# Mutating a minibinder against the kinase RsbW

The target was RsbW, a serine/threonine-protein kinase from Rathayibacter, possibly represented here by one domain. The site was a largely helical surface bordered by loops.

Target sequence: MSERSFVIRTPPDDGLTAVHEALGEIWAESPGVGSWDRMAFETALSELTSNVVQHARSTRHVICLVEISVDDRELRAVLNDSASAPDLDVTAPRDMPDEWAEAGRGIPFIQALVTRFEYNRVDGQNIWSIVRERRRS

The starting minibinder, 89 residues long: MRRRRRLTEDELAERFRMLLRDRLNDEDFLERFANSNADDRKKFVKEIIKEIYDDDDDDEEISEEAFIILSALIFRQIRILKNYKKKKR

Modelled complex:
């Protein structure tokens, strides 16, 4: 299977170039991943990365380790960051349309594009996980 | 023409990618979208999605994902544009 990992140091890095570069390398190694799965996962991971970086602005220097993996069944990403715990329950189910009227952070987009979205706080670290089951078999 | 209902998932994704590239590089469109109310924004997204999908191919799951992806990318570009203008001036 294909894997990539990298580190975001914010400020000043927002990590989005690294996300796109890593996914590009993974797609080259995993040509069987359908285009729709690629777009959905890339959109979800980009929104998650943006949320982590934006939240980190309330903490001095934050380091986020990003791990991306792709196998026959699933697209996965795990973000491990050193920021303070978030103030709200980011995994709570949300109705999609209401985020249009409010200045949301994109969490509903992440939730709608992935099979599983989880958050855990472990040893002073935020651990974010997204999984999208591939539609091809 | 029923041919369009037979588009592969990859062909649909490519059409989506091309329309997305045009709209996300159109600063006038992004400003109009940002200054519109919620109903007009929803209308803009739905019109873009209609250009991609055949009306007879009412695959709610695929159309729903396209709506979500396009919406997320448009709002992201609006946030980038607002931050850029705020920073530069």
């Amino acid at each position: 299977m294909s894997e990539r990992s990298f580190v975001i140091r914010t400020p000043p890095d927002d990590g989005l170039t690294a996300v796109h570069e890593a996914l590009g390398e993974i797609w080259a190694e995993s040509p069987g991943v359908g285009s729709w799965d690629r777009m959905a996962f890339e959109t979800a991971l980009s929104e998650l990365t943006s949320n982590v970086v934006q939240h980190a602005r309330s903490t001095r220097h934050v380091i986020c380790l990003v791990e991306i993996s792709v196998d026959d069944r699933e697209l996965r990403a795990v973000l491990n960051d050193s920021a303070s715990a978030p103030d709200l329950d980011v995994t709570a189910p949300r109705d999609m349309p209401d985020e249009w009227a409010e200045a949301g952070r994109g969490i509903p987009f992440i939730q709608a594009l992935v099979t599983r979205f989880e958050y855990n706080r472990v040893d002073g670290q935020n651990i974010w996980s997204i999984v999208r089951e591939r539609r091809r078999s | 023409m029923r041919r369009r209902r037979r588009l592969t998932e990859d062909e649909l994704a490519e059409r989506f990618r091309m329309l997305l590239r045009d709209r996300l590089n159109d600063e006038d469109f992004l400003e109009r979208f940002a200054n519109s109310n919620a109903d007009d924004r929803k209308k803009f997204v739905k019109e873009i999605i209609k250009e991609i999908y055949d009306d007879d191919d009412d695959d709610e799951e695929i159309s729903e994902e396209a709506f979500i992806i396009l919406s997320a990318l448009i709002f992201r570009q609006i946030r980038i544009l607002k931050n850029y203008k705020k920073k530069k001036r």

Every structure and outcome here was predicted by computer, and none was tested experimentally.

The binder began with helices 1 and 4 against the target's Trp36 and nearby residues, and helix 4 ran on toward target Trp100, Phe109 and Leu113. A script chose the binder mutations, and each mutant was compared with its parent, the best design so far.

## p.Leu73Phe

We begin with p.Leu73Phe, which was predicted to weaken binding. On helix 4, leucine had only grazed target Thr43. With phenylalanine, the model could not place the binder confidently, perhaps because a rigid ring fitted this margin poorly.

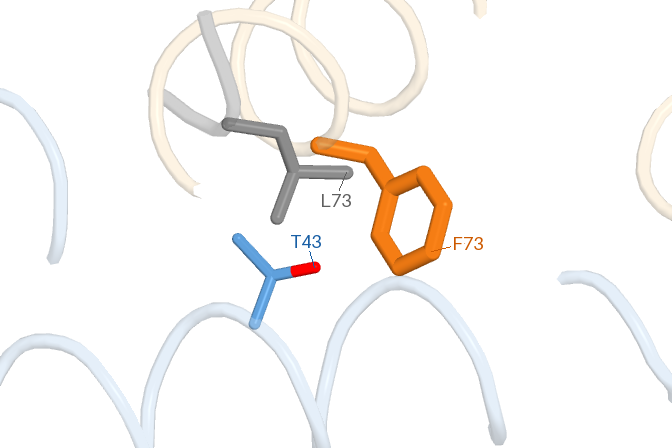
The p.Leu73Phe mutation beside target Thr43, with the old side chain gray, the new one orange and target residues blue. Only one of the repeated predictions is pictured each time, with dashes for its possible hydrogen bonds; some don't hold up in repeat predictions, and the text doesn't count them.

## p.Asp10Ser, p.Phe16Tyr and p.Ala38Asp

Together, p.Asp10Ser, p.Phe16Tyr and p.Ala38Asp weakened predicted binding. On helix 1, Asp10 had hydrogen-bonded to target Ser35, and Phe16 had rested against target Trp36 and Met39. Ala38, on helix 3, had no lasting contact. The mutant's placement was uncertain, and no single mutation could be blamed.

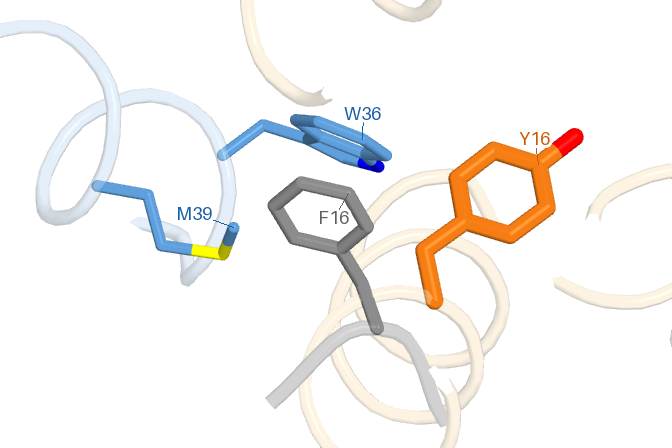
The p.Phe16Tyr mutation with target Trp36 and Met39.

## p.Asp10Ala, p.Arg17Phe and p.Arg76Tyr

Binding was also predicted to weaken with p.Asp10Ala, p.Arg17Phe and p.Arg76Tyr. Alanine could not reproduce Asp10's side-chain hydrogen bonds. Aromatic rings replaced Arg17, which had leaned on target Met39, and Arg76, which had brushed target Ser46 and Glu47. Any of these might explain why no reliable complex emerged.

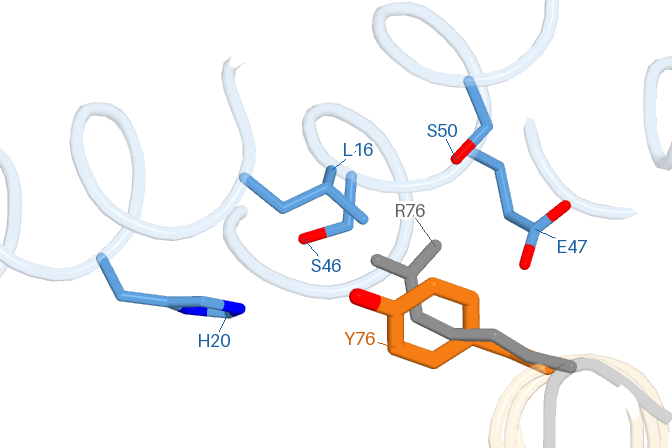
The p.Arg76Tyr mutation, laid onto the parent's pose, near target Ser46, Glu47 and Ser50.

## p.Arg76Pro

The p.Arg76Pro mutation left predicted binding about unchanged, so the parent stayed. Arginine's faint contacts disappeared, while binder Asp59 gained a salt bridge to target Arg135 and binder Ile62 settled against target Trp36 and Arg135. Proline usually disrupts helices, so these gains may have offset a cost.

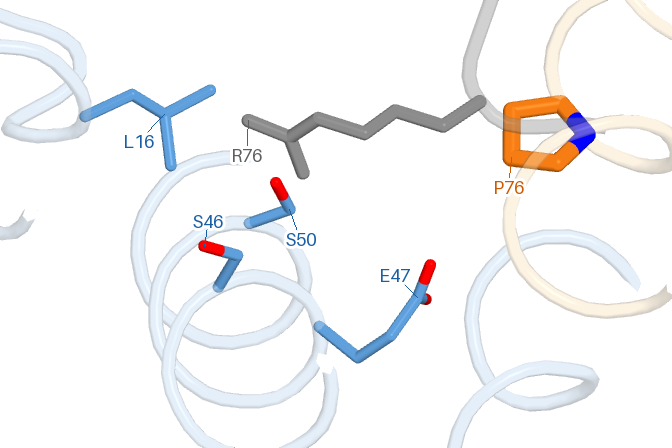
The p.Arg76Pro mutation near target Ser46, Glu47 and Ser50.

## p.Lys42Asp

The p.Lys42Asp mutation was predicted to strengthen binding greatly, and this mutant became the parent. Neither side chain at this helix 3 position held a steady target contact. Binder Asp59 and Ile62 gained the contacts we just saw, while binder Phe67 and Ser71 left target Trp100.

Those same gains had brought no benefit with p.Arg76Pro, so contacts alone did not explain the result. Reversing the charge may have acted on the binder's fold or its overall electrostatics.

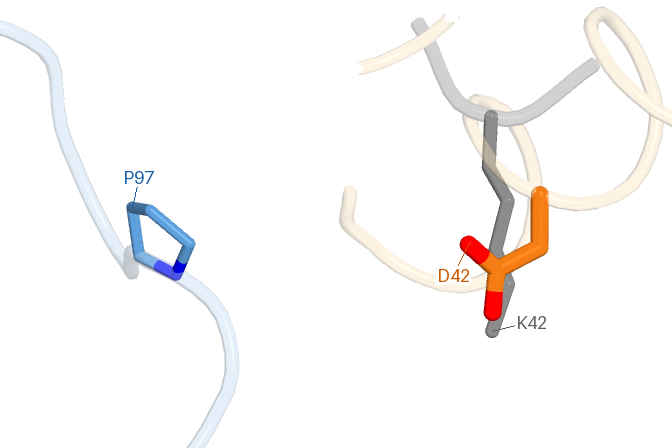
The p.Lys42Asp mutation with target Pro97.

## p.Phe33His, p.Ala34Ile and p.Ile62Ala

Combining p.Phe33His, p.Ala34Ile and p.Ile62Ala was predicted to weaken binding sharply. The two helix 2 positions had no steady target contact, but Ile62 had lain against target Trp36 and Arg135. Shortening it, or disturbing the fold, could explain why the binder's position became uncertain.

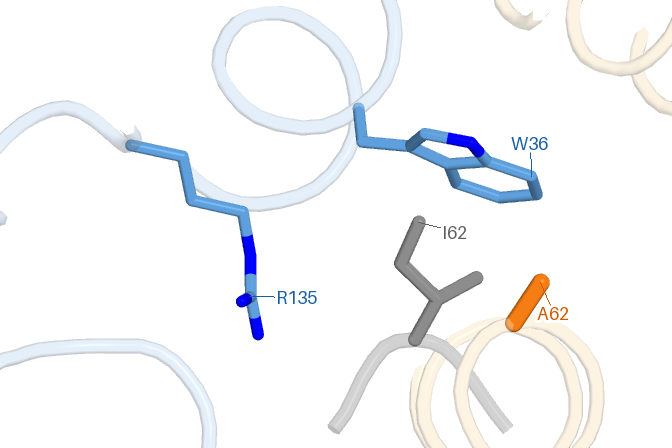
The p.Ile62Ala mutation with target Trp36 and Arg135.

## p.Ile78Val

With p.Ile78Val, predicted binding weakened. Neither residue at this helix 4 position engaged the target steadily. Yet binder Asp59, Glu61 and Ile62 lost target Arg135, while binder Glu65 and Arg79 gained salt bridges to target Arg135 and Glu47, respectively. Removing a methyl group may have shifted the helix.

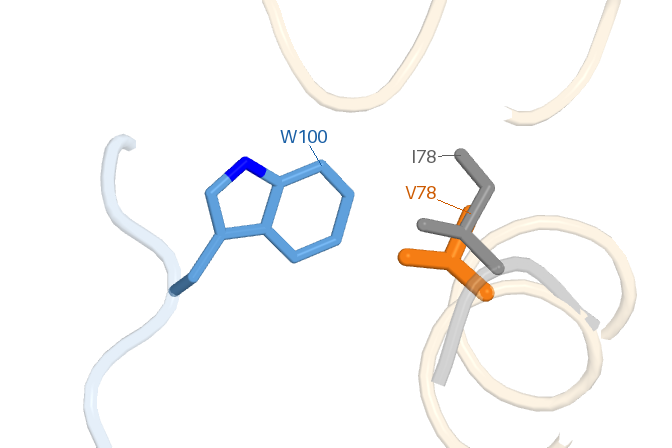
The p.Ile78Val mutation with target Trp100.

## p.Phe16Lys

On its own, p.Phe16Lys was predicted to weaken binding severely. Phenylalanine had covered target Trp36 and Met39, and with lysine no dependable arrangement was found. This greasy patch probably preferred a nonpolar ring to a charge that is costly to bury.

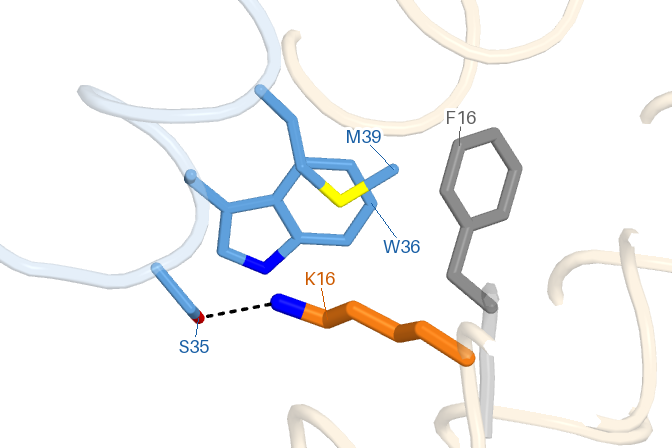
The p.Phe16Lys mutation with target Ser35, Trp36 and Met39.

## p.Ala34Gly, p.Glu65Gln and p.Ala72Leu

The trio p.Ala34Gly, p.Glu65Gln and p.Ala72Leu weakened modelled binding. Position 34 stayed out of contact. On helix 4, Gln65 kept the hydrogen bond to target Trp36 and replaced the salt bridge to target Arg132 with a hydrogen bond. Leu72 reached beyond target Phe109 to Thr43 and Glu47, while binder Ser71 lost Phe109. These effects could not be separated here.

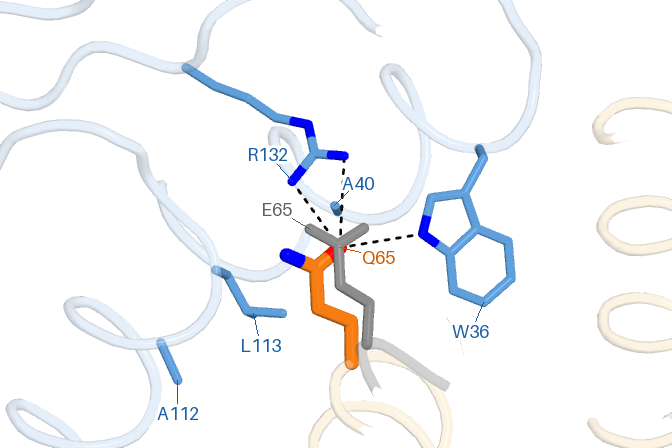
The p.Glu65Gln mutation with target Trp36, Leu113 and Arg132.

## p.Asp10Pro, p.Ile69Thr and p.Arg79Lys

A large weakening was predicted for p.Asp10Pro, p.Ile69Thr and p.Arg79Lys. Asp10 had bonded to target Ser35, and Ile69 had nestled among target Trp36, Ala40 and Leu113. Arg79 had hydrogen-bonded to the backbone of target Trp100, close to the like-charged target Arg105. The complex became uncertain, with a helix-straining proline and a smaller, polar threonine both plausible causes.

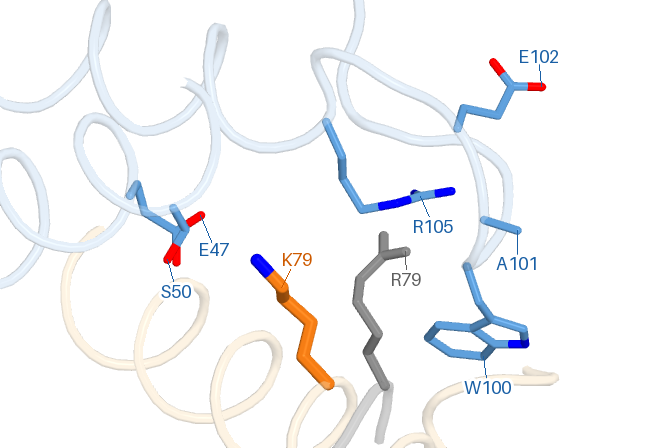
The p.Arg79Lys mutation, laid onto the parent's pose, near target Glu47, Trp100 and Arg105.

## p.Arg76Leu

The p.Arg76Leu mutation was predicted to weaken binding greatly. In this parent, Arg76 formed a salt bridge with target Glu47, which leucine could not supply, and the mutant had no trustworthy placement. Proline had been tolerated here before that bridge existed, so the cost may have depended on the parent.

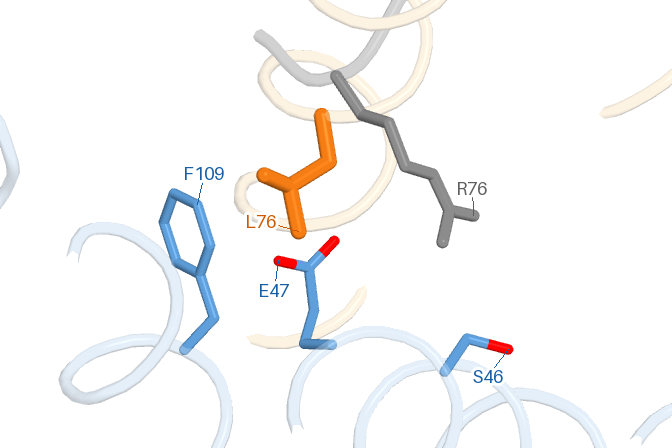
The p.Arg76Leu mutation, laid onto the parent's pose, with target Ser46, Glu47 and Phe109.

## p.Arg76Lys

For p.Arg76Lys, too, predicted binding was much weaker. Lysine kept the charge that had paired with target Glu47, yet the binder could not be positioned reliably. In this parent, arginine's reach or hydrogen-bonding geometry may have mattered as well.

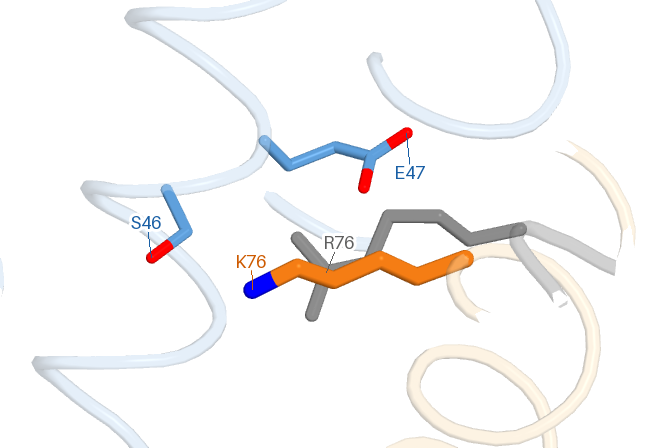
The p.Arg76Lys mutation with target Ser46 and Glu47.

## p.Ala72Leu

Alone, p.Ala72Leu was predicted to weaken binding. Leucine again added target Thr43 and Glu47 to alanine's contact with Phe109. Binder Asp59 and Ile62 lost target Arg135, although binder Glu65 gained it. Leucine's shape may have nudged the helix out of place.

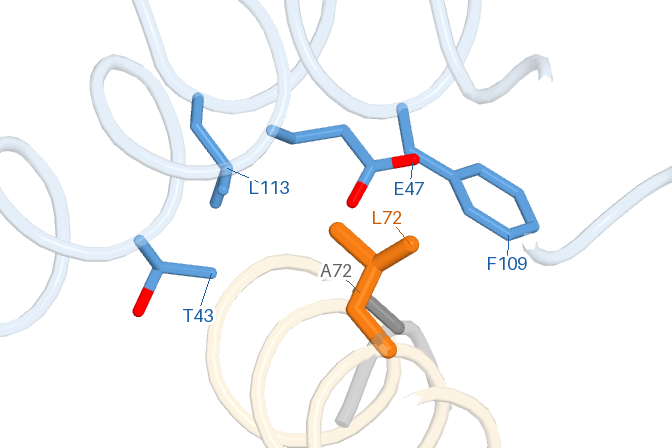
The p.Ala72Leu mutation among target Thr43, Glu47, Phe109 and Leu113.

## p.Arg4Lys, p.Glu65Gln and p.Ile68Ala

Together, p.Arg4Lys, p.Glu65Gln and p.Ile68Ala were predicted to strengthen binding, and all were carried forward. Position 4, in a loop, stayed out of contact. Gln65 hydrogen-bonded to target Trp36 and Arg132. Ala68 kept target Phe109 and Leu113 but lost Ala112, and binder Ala72 now met target Glu47. The smaller residue may have let helix 4 sit closer, though no mutant isolated it.

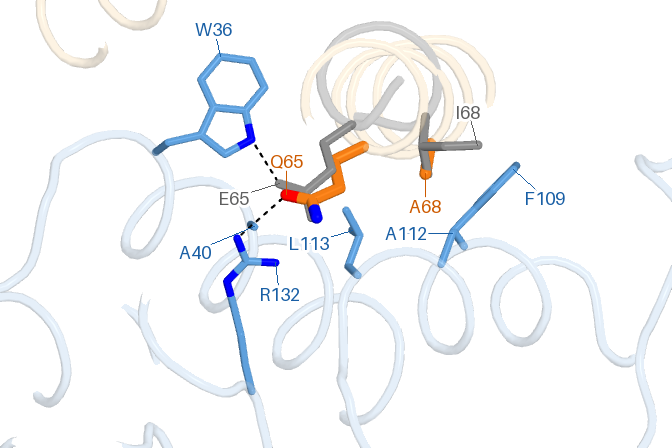
The p.Glu65Gln and p.Ile68Ala mutations with target Trp36, Phe109, Leu113 and Arg132.

## p.Ala38Pro, p.Ala72Ile and p.Arg76Lys

Predicted binding strengthened with p.Ala38Pro, p.Ala72Ile and p.Arg76Lys, giving a new parent. Pro38 gave up alanine's glancing contact with target Asp98. Ile72 added target Thr43 to Glu47 and Phe109. Lys76 formed a salt bridge with target Glu47, where this parent's arginine had held no steady contact. Binder Phe67 gained target Phe109 as binder Phe75 lost it.

Recall that lysine alone had fared badly, so its value apparently depended on its surroundings. The credit here belonged to the group.

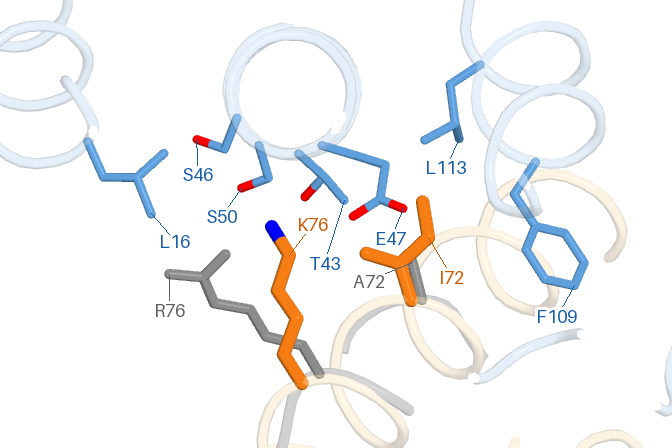
The p.Ala72Ile and p.Arg76Lys mutations with target Thr43, Glu47 and Phe109.

## p.Gln65Glu, p.Ile72Leu and p.Lys76Leu

The combination p.Gln65Glu, p.Ile72Leu and p.Lys76Leu was predicted to weaken binding drastically. It altered the binder's partners for target Arg132, Phe109 and Glu47 at once, and no convincing complex remained. Both leucines had been unfavorable singly in an earlier parent, making them reasonable suspects.

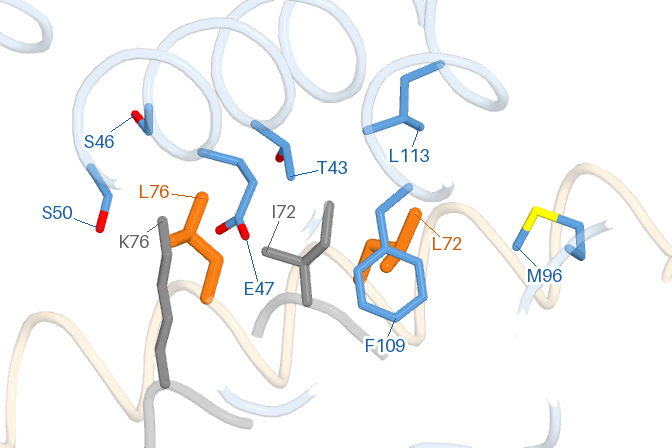
The p.Ile72Leu and p.Lys76Leu mutations with target Thr43, Glu47 and Phe109.

## The resulting design

The best design carried p.Arg4Lys, p.Ala38Pro, p.Lys42Asp, p.Glu65Gln, p.Ile68Ala, p.Ala72Ile and p.Arg76Lys. It was predicted to bind far more strongly than the start, with a confidently modelled interface.

Its sequence: MRRKRRLTEDELAERFRMLLRDRLNDEDFLERFANSNPDDRDKFVKEIIKEIYDDDDDDEEISEQAFAILSILIFKQIRILKNYKKKKR

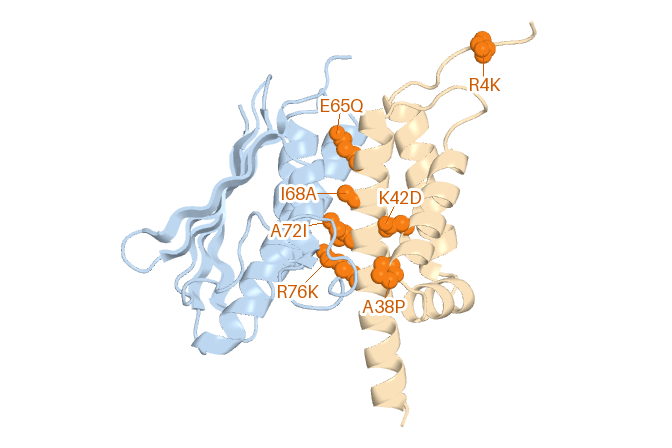
The final complex, with the target pale blue, the binder pale orange and side chains that differ from the start as orange spheres.

## What this target wanted

So what did the predictions favor? They favored nonpolar binder side chains over the target's hydrophobic patches: Phe16 and Ile62 at Trp36, Ile69 at Met39 and Leu113, and Phe33 and Phe75 at Trp100. Beside target Phe109, the best design paired a small Ala68 with a branched Ile72, though neither was tested alone.

Around these, they favored polar partners on the binder: Asp10 for target Ser35, Gln65 for target Trp36 and Arg132, acidic residues 9, 59 and 61 for target Arg135, and a positive residue at 76 for target Glu47, with arginine or lysine preferred according to the parent. The clearest single gain came from binder Asp42, which had no steady target contact.

In the binder, the predictions argued against lysine at 16, leucine at 72 or 76, phenylalanine at 73 and valine at 78. Leucine and isoleucine at 72 touched the same target residues in mutants with opposite outcomes, so extra contacts alone were a poor guide to predicted binding.